Nanobody substitutions against a putative quinol monooxygenase from Rhizobium

The starting design is a 123-residue nanobody that sits against a helical stretch and a neighboring strand of its target, a putative quinol monooxygenase from Rhizobium. All structures and outcomes here are computed, not measured.

Target sequence: MVRLKIHPGKLDEFKRIAADSIRVAREKDTGTIRYDIFLNDNETEAVVYEEFANPAARLEHLANLDGNVAGMLAIVDMQAVVSF

Starting design: QVQLQESGGGLVQAGGSLRLSCTTSGLVDDIAFLSWFRQAPGEEREFVGAIFVLRGSTDYADSVKGRFTISRDNAKNTFYLQMNSLKTEDTAVYYCAALLAYATSPNEPYLYWGQGTQVTVSS

Predicted structure:
Amino acid sequence: MVRLKIHPGKLDEFKRIAADSIRVAREKDTGTIRYDIFLNDNETEAVVYEEFANPAARLEHLANLDGNVAGMLAIVDMQAVVSF
Amino acid sequence: QVQLQESGGGLVQAGGSLRLSCTTSGLVDDIAFLSWFRQAPGEEREFVGAIFVLRGSTDYADSVKGRFTISRDNAKNTFYLQMNSLKTEDTAVYYCAALLAYATSPNEPYLYWGQGTQVTVSS
Repeated sequence: MVRLKIHPGKLDEFKRIAADSIRVAREKDTGTIRYDIFLNDNETEAVVYEEFANPAARLEHLANLDGNVAGMLAIVDMQAVVSF
Repeated sequence: QVQLQESGGGLVQAGGSLRLSCTTSGLVDDIAFLSWFRQAPGEEREFVGAIFVLRGSTDYADSVKGRFTISRDNAKNTFYLQMNSLKTEDTAVYYCAALLAYATSPNEPYLYWGQGTQVTVSS
């Protein structure tokens, strides 16, 4: 689980990149089990739930996202969320 | 874990050039994405550019396209930001960051940051 804080004024851009990233995962990934993005109630933060069959599946996912990784990092603050 | 160390910052006149270095160590084979960010006082952090390790492709913020170039020396585990035609607006602390392809343990973060290097562009 990854937590994102959306930069002020970037909500519409975030939504476009998020929607495209979900489409890419659905259409191009072969080993992605889950890739869901949820906004909080006031649309200032998002949570990404991601699950991959193995490490190679995550590498495939990152490669398929291509420029969307850079685009997202430009408009959010990313926190690593550690789960047990 | 990954450690990142930036170097090469300093004072430079507008129109000048500067090259930043980011040396990576630790679990460097797990890095998928290497990037540069910058932050001016009182401003939010701004993406500058990145290299996707697996594909070797680069991407840049519009504000720096054509002026900044990212390159990598795999033998030295170092990547660079060549900054040309510098403007006073480029004044910031520059950070490198590494995004891991996967976590090697349940509690390991995916994203690692350097401590930053100051770039000051005088008019």

Numbering is sequential along each chain, with no antibody scheme applied. The binder's Phe33 in CDR1 and its framework residues Phe37 and Phe47 cover target Val69, Leu73, Ala70 and Ala74. CDR2 meets target Leu59, Ala63 and Ala70, while CDR3 runs from target Pro55 and Arg58 across to Met78 and Ala80. Every substitution is in the binder, and each trial is made on the best design so far, called the parent.

Trial 1 is F52Y/R55S/A101V/Y110W. Phe52 has no steady contact, Arg55 hydrogen bonds to the backbone of target Ala63, Ala101 meets target Arg58 and Leu59, and Tyr110 lies against that same arginine. In complex with the target, the variant is predicted to bind less favorably than the parent. It has no dependable docked arrangement, so the loss cannot be traced to any one substitution.

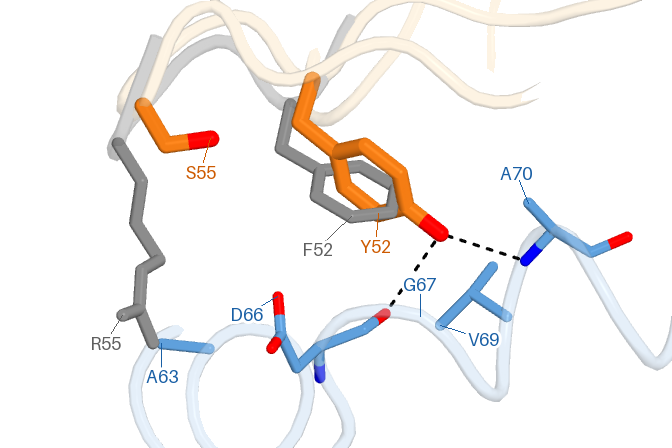
F52Y and R55S near target Ala63, Asp66 and Val69, with old side chains gray, new ones orange and target residues blue. Dashes in these pictures mark polar contacts in a single prediction; the text counts only contacts that most of the models share.

Trial 2 makes Y110N alone, replacing the ring that rests on target Arg58. The binder is predicted to hold on more loosely than the parent, and its placement becomes uncertain. A short, polar asparagine may offer too little surface to support the starting interface.

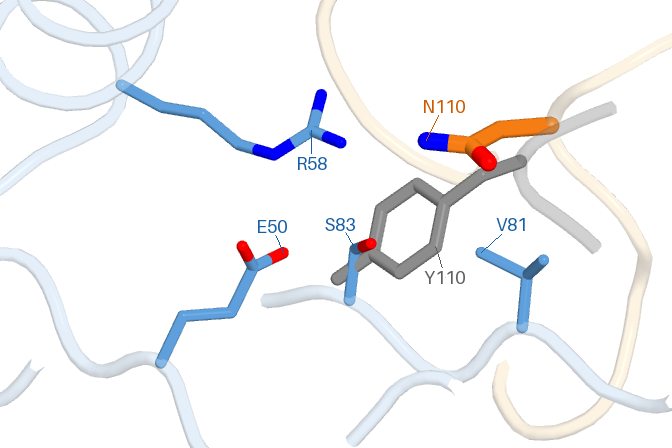
Y110N with target Glu50, Arg58 and Val81.

Trial 3 is R55H/Y102L/E108S/L111M. Arg55, Tyr102 and Leu111 touch target Ala63, Pro55 and Met78 respectively, and Glu108 has no regular partner. Set against the parent, the variant ranks lower for predicted binding. Its position on the target is unresolved, leaving the cause open.

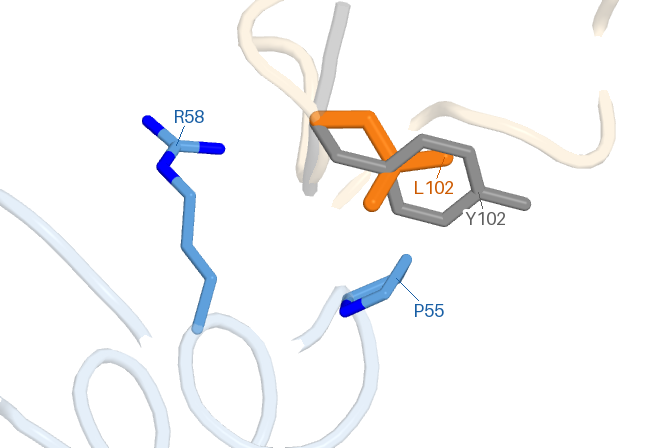
Y102L beside target Pro55 and Arg58.

Trial 4, L100E, changes a leucine whose backbone hydrogen bonds to target Arg58. In a word, the prediction is worse. No reliable complex emerges. Glutamate has the same backbone groups, so perhaps the hydrophobic side chain helps hold CDR3 in shape.

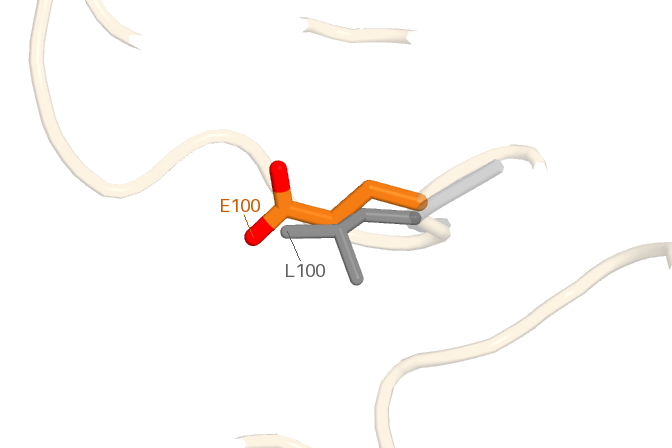
L100E, with no target residue near enough to draw.

Trial 5 is F52A/A103Y, at positions where neither residue touches the target consistently. Carrying both, the design is predicted to be a stronger binder than the parent. Tyr103 hydrogen bonds to target Glu50 and Arg58 and lies against Arg58 and Val81, while Ala52 stays out of contact. The binder's Tyr110 shifts to target Met78, and its Leu111 to target Leu73. The tyrosine's reach and hydroxyl are the likely benefit, though it is not tested alone. This variant becomes the parent.

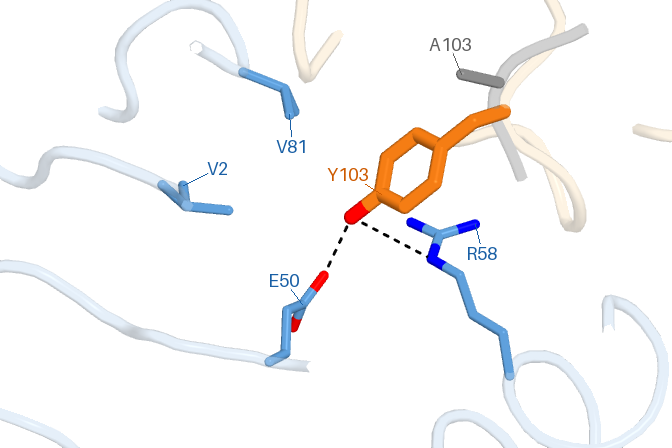
A103Y among target Val2, Glu50, Arg58 and Val81.

Trial 6, D59H, replaces a CDR2 aspartate resting on target Ala70. Following this substitution, the binder is expected to bind far more tightly. His59 keeps that contact, adds packing on target Asp66 and Gly67, and hydrogen bonds to Asp66. The likely reason is that an acid near a target acid gives way to a ring that can both donate a hydrogen bond and lie close against the surface. D59H is carried forward.

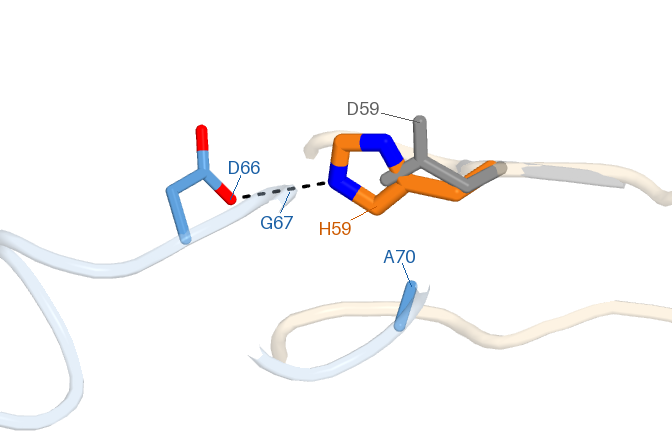
D59H with target Asp66, Gly67 and Ala70.

Trial 7 is A101W/E108Y. In this parent, Ala101 touches target Leu59, and the backbones of Ala101 and Glu108 hydrogen bond to target Arg58 and Val81 respectively. The modelled variant binds far less favorably than the parent. Those contacts all persist and Trp101 adds one with target Pro55, so the contacts do not explain the drop.

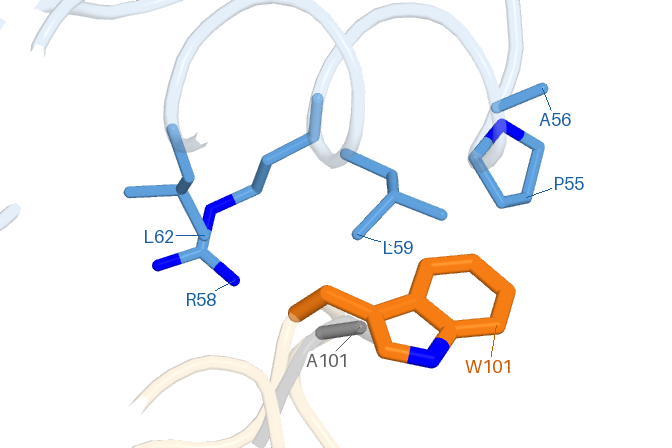
A101W near target Pro55, Arg58 and Leu59.

Trial 8, Y102R, exchanges the ring lying on target Pro55 for a charged chain. The binder is predicted to hold on about as tightly as the parent. Arg102 covers the same proline, suggesting that its aliphatic stem can stand in for the ring. The parent keeps Tyr102.

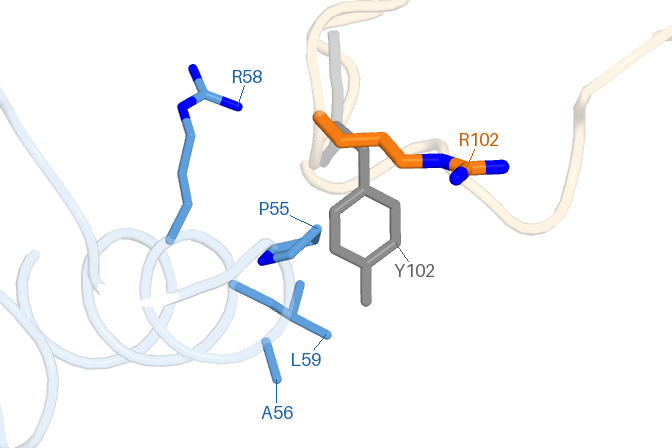
Y102R beside target Pro55 and Leu59.

Trial 9 is A52V/Y110H. Ala52 only grazes target Asp66, while Tyr110 covers target Val2, Met78 and Val81. The variant ranks below the parent for predicted binding. Val52 reaches target Ala63 and Asp66, and His110 keeps the tyrosine's partners, but the binder's Tyr103 lets go of target Arg58 and its Phe33 of target Asp66. These losses may outweigh the gains, which include a salt bridge from binder Arg55 to target Asp66.

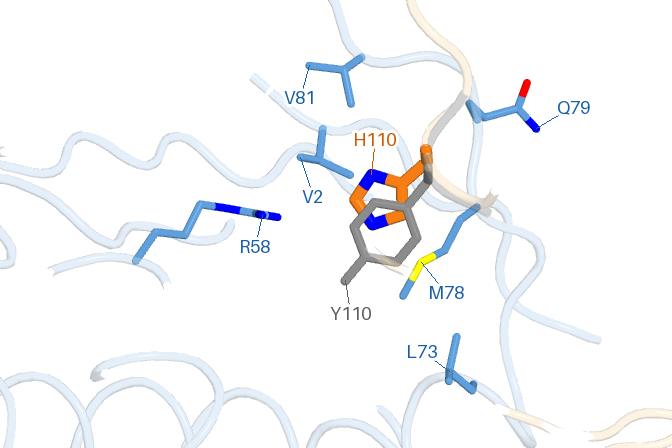
Y110H near target Val2, Met78 and Val81.

Trial 10 is A52F/L54P/P109R/Y110K. Ala52 and Pro109 skim target Asp66 and Ala80 respectively, Leu54 rests on target Leu59, and Tyr110 covers target Val2, Met78 and Val81. The computed verdict is better. The restored Phe52 now spreads over target Leu59, Leu62, Ala63 and Asp66, while Pro54 only brushes Leu59. Arg109 lies on target Val2 and hydrogen bonds to Ser83, Lys110 meets target Ala80, and Arg55 forms a salt bridge with target Asp66.

Phenylalanine had no steady contact at position 52 in the starting design, so its usefulness seems to depend on its surroundings. Fuller packing on the helix and a new hold on target Ser83 could both contribute, and all four substitutions pass into the parent.

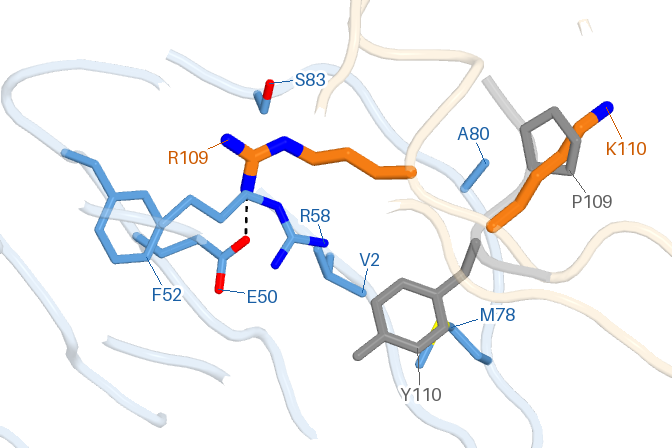
Y110K and P109R near target Val2, Met78, Ala80 and Ser83.

Trial 11 is A50T/P54A/H59R/Y103R. Ala50 and Pro54 lightly touch target Ala70 and Leu59 respectively, His59 hydrogen bonds to target Asp66, and Tyr103 to target Arg58. The design is predicted to be a much weaker binder than the parent. Thr50 settles on target Ala70 and Arg59 forms a salt bridge with target Asp66, but Ala54 loses contact and Arg103 merely brushes target Ser83. The binder's Ser57 also loses its hydrogen bond to target Asp66. Replacing the partner of target Arg58 with a like charge is one plausible cost.

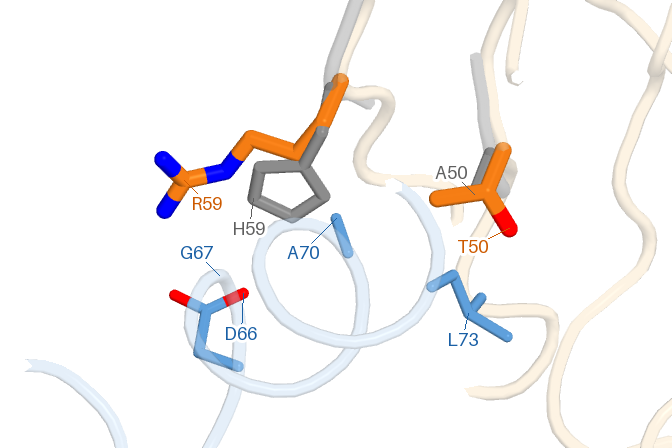
H59R and A50T near target Asp66, Gly67 and Ala70.

Trial 12 is P54L/H59D/Y103P/N107G. Pro54 and Asn107 graze target Leu59 and Ala80 respectively, while His59 and Tyr103 hydrogen bond to target Asp66 and Arg58. The binder is expected to bind far less tightly. Asp59 puts a negative charge beside target Asp66, which also loses the binder's Phe33 and Phe52. Pro103 touches target Arg58 but has no side-chain group for hydrogen bonding, and Leu54 and Gly107 make little or no contact. Charge repulsion would agree with trial 6, though it need not be the whole cause.

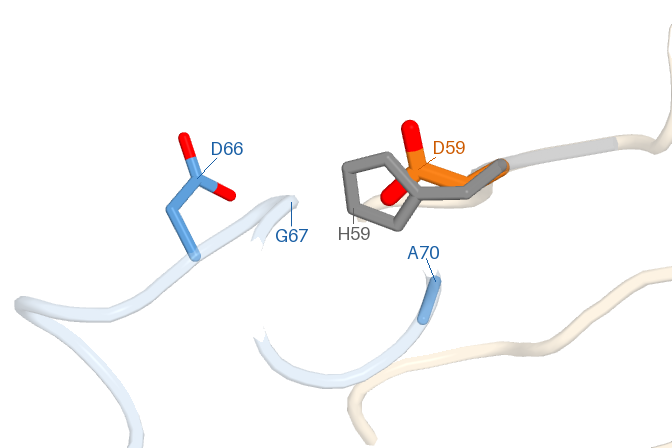
H59D with target Asp66, Gly67 and Ala70.

Trial 13, F33L, replaces the CDR1 ring lying on target Asp66 and Val69. In the modelled complex, the variant binds far less favorably than the parent. Leu33 only skims target Val69 and Leu73. The binder's Phe52 also comes off target Leu59, and its Leu111 off target Leu73. The phenyl ring appears both to fill space and to steady its neighbors, which hydrophobicity alone does not achieve.

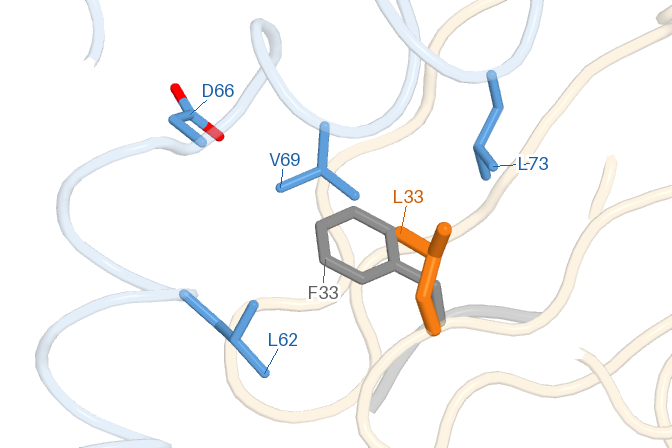
F33L among target Leu62, Asp66, Val69 and Leu73.

Trial 14, R55K, changes the residue that hydrogen bonds to the backbone of target Ala63 and pairs with Asp66. The binder is predicted to grip about as tightly as the parent. Lys55 makes only glancing contact with either, so arginine's particular bonds seem dispensable, at least while the positive charge remains. Arg55 stays.

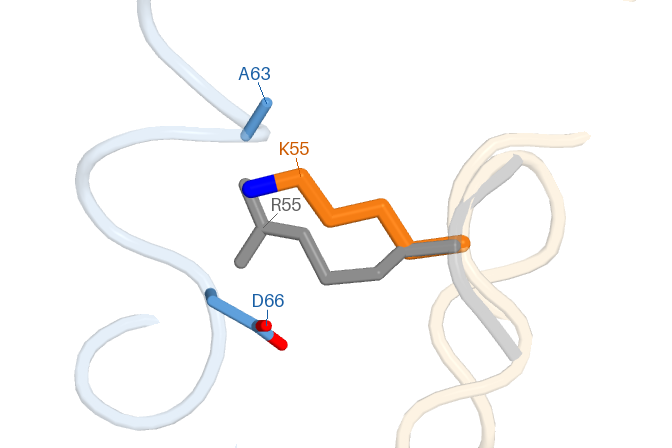
R55K beside target Ala63 and Asp66.

Trial 15, K110F, replaces the lysine resting on target Ala80. The variant ranks about level with the parent for predicted binding. Phe110 reaches target Val2 and Met78 and the binder's Leu99 picks up target Leu62, while Arg109 leaves target Val2 and His59 loses its packing on target Asp66. Gains and losses may cancel, and Lys110 is retained.

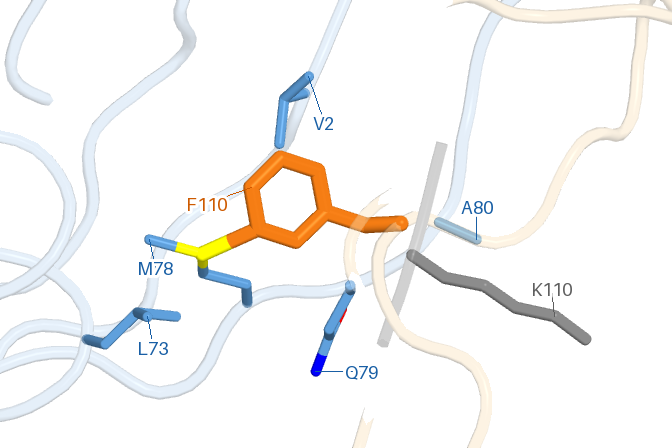
K110F near target Val2, Met78 and Ala80.

Trial 16 is F33Y/R55I. Phe33 lies on target Asp66 and Val69, and Arg55 bonds to target Ala63 and Asp66. The prediction comes out worse. Tyr33 keeps the packing and adds hydrogen bonds to target Asp66, including its backbone, but Ile55 has no steady contact. The binder's Phe52 slips off target Leu59, and its His59 off target Gly67. Either the lost charge or crowding by the added hydroxyl could be responsible.

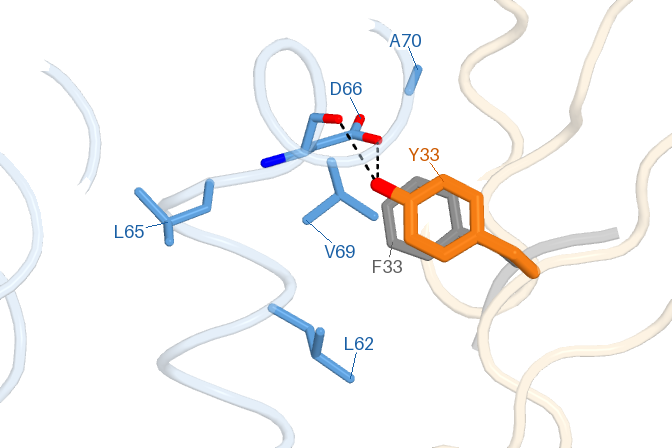
F33Y near target Leu62, Asp66 and Val69.

Trial 17 is F33P/R55K/A101P/R109P. Phe33 covers target Asp66 and Val69, Arg55 bonds to target Ala63 and Asp66, Ala101 brushes target Arg58, Leu59 and Leu62, and Arg109 holds target Val2 and Ser83. The design is predicted to be a far weaker binder than the parent. Pro33 keeps only target Val69, Pro101 rests on target Leu59, and Pro109 loses contact. Lys55 retains the salt bridge and was neutral alone, so the prolines are the likelier cause, through lost side-chain contacts or constrained loops.

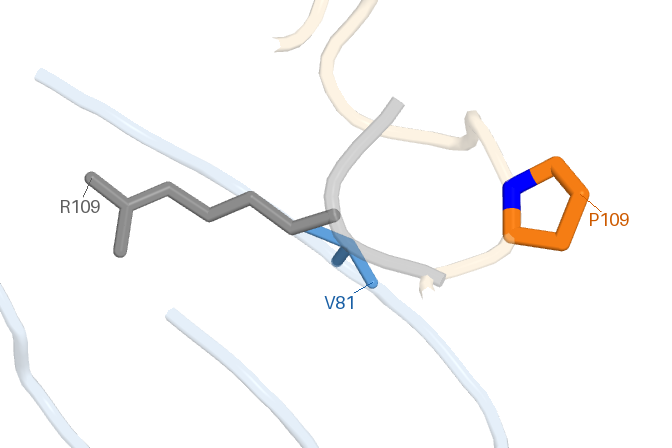
R109P near target Val81, with the old binder laid onto the new pose.

The best design overall comes from trial 10. It differs from the start by L54P/D59H/A103Y/P109R/Y110K, with position 52 back at phenylalanine. It is predicted to bind far better than the starting design, and its interface is modelled with confidence.

Final design: QVQLQESGGGLVQAGGSLRLSCTTSGLVDDIAFLSWFRQAPGEEREFVGAIFVPRGSTHYADSVKGRFTISRDNAKNTFYLQMNSLKTEDTAVYYCAALLAYYTSPNERKLYWGQGTQVTVSS

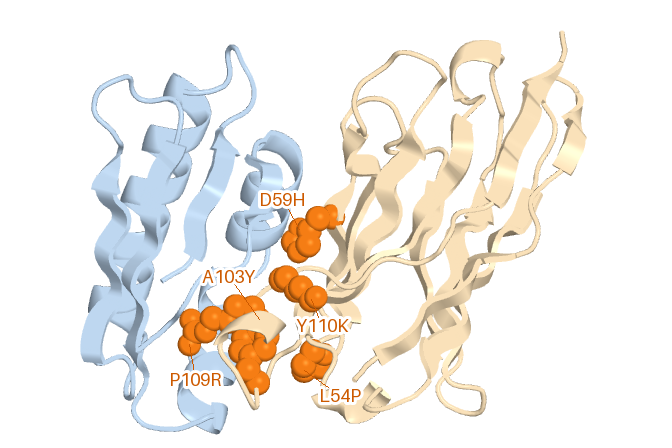
The whole final complex, with the target pale blue, the binder pale orange and side chains that differ from the start as orange spheres.

The predictions favor a binder that surrounds target Asp66 with hydrogen bond donors and aromatic rings. The clearest evidence, from single substitutions, is for histidine over aspartate at binder position 59 and phenylalanine over leucine at 33. Binder Ser57 and a positive residue at 55, either arginine or lysine, complete that group. On the hydrophobic helical surface, binder Phe52 covers target Leu59, Leu62 and Ala63, while binder Phe47 and Leu111 cover target Leu73.

In CDR3, the predictions favor keeping Leu100 and placing tyrosine at 103, both engaging target Arg58, with Arg109 reaching target Val2 and Ser83. Support for Tyr103 and Arg109 comes only from combined substitutions. There is some latitude at binder position 102, where tyrosine or arginine serves, and at 110, where lysine or phenylalanine does in the final design, although asparagine fared worse in the starting one.

The predictions argue against an acid at binder positions 59 or 100 and against shrinking Phe33. Every variant that replaced Ala101 or removed the positive charge at 55 also fared worse, though always alongside other changes. Extra contacts at one residue are a poor guide on this target, since several variants gained them while loosening their hold around target Asp66, Leu59 or Arg58.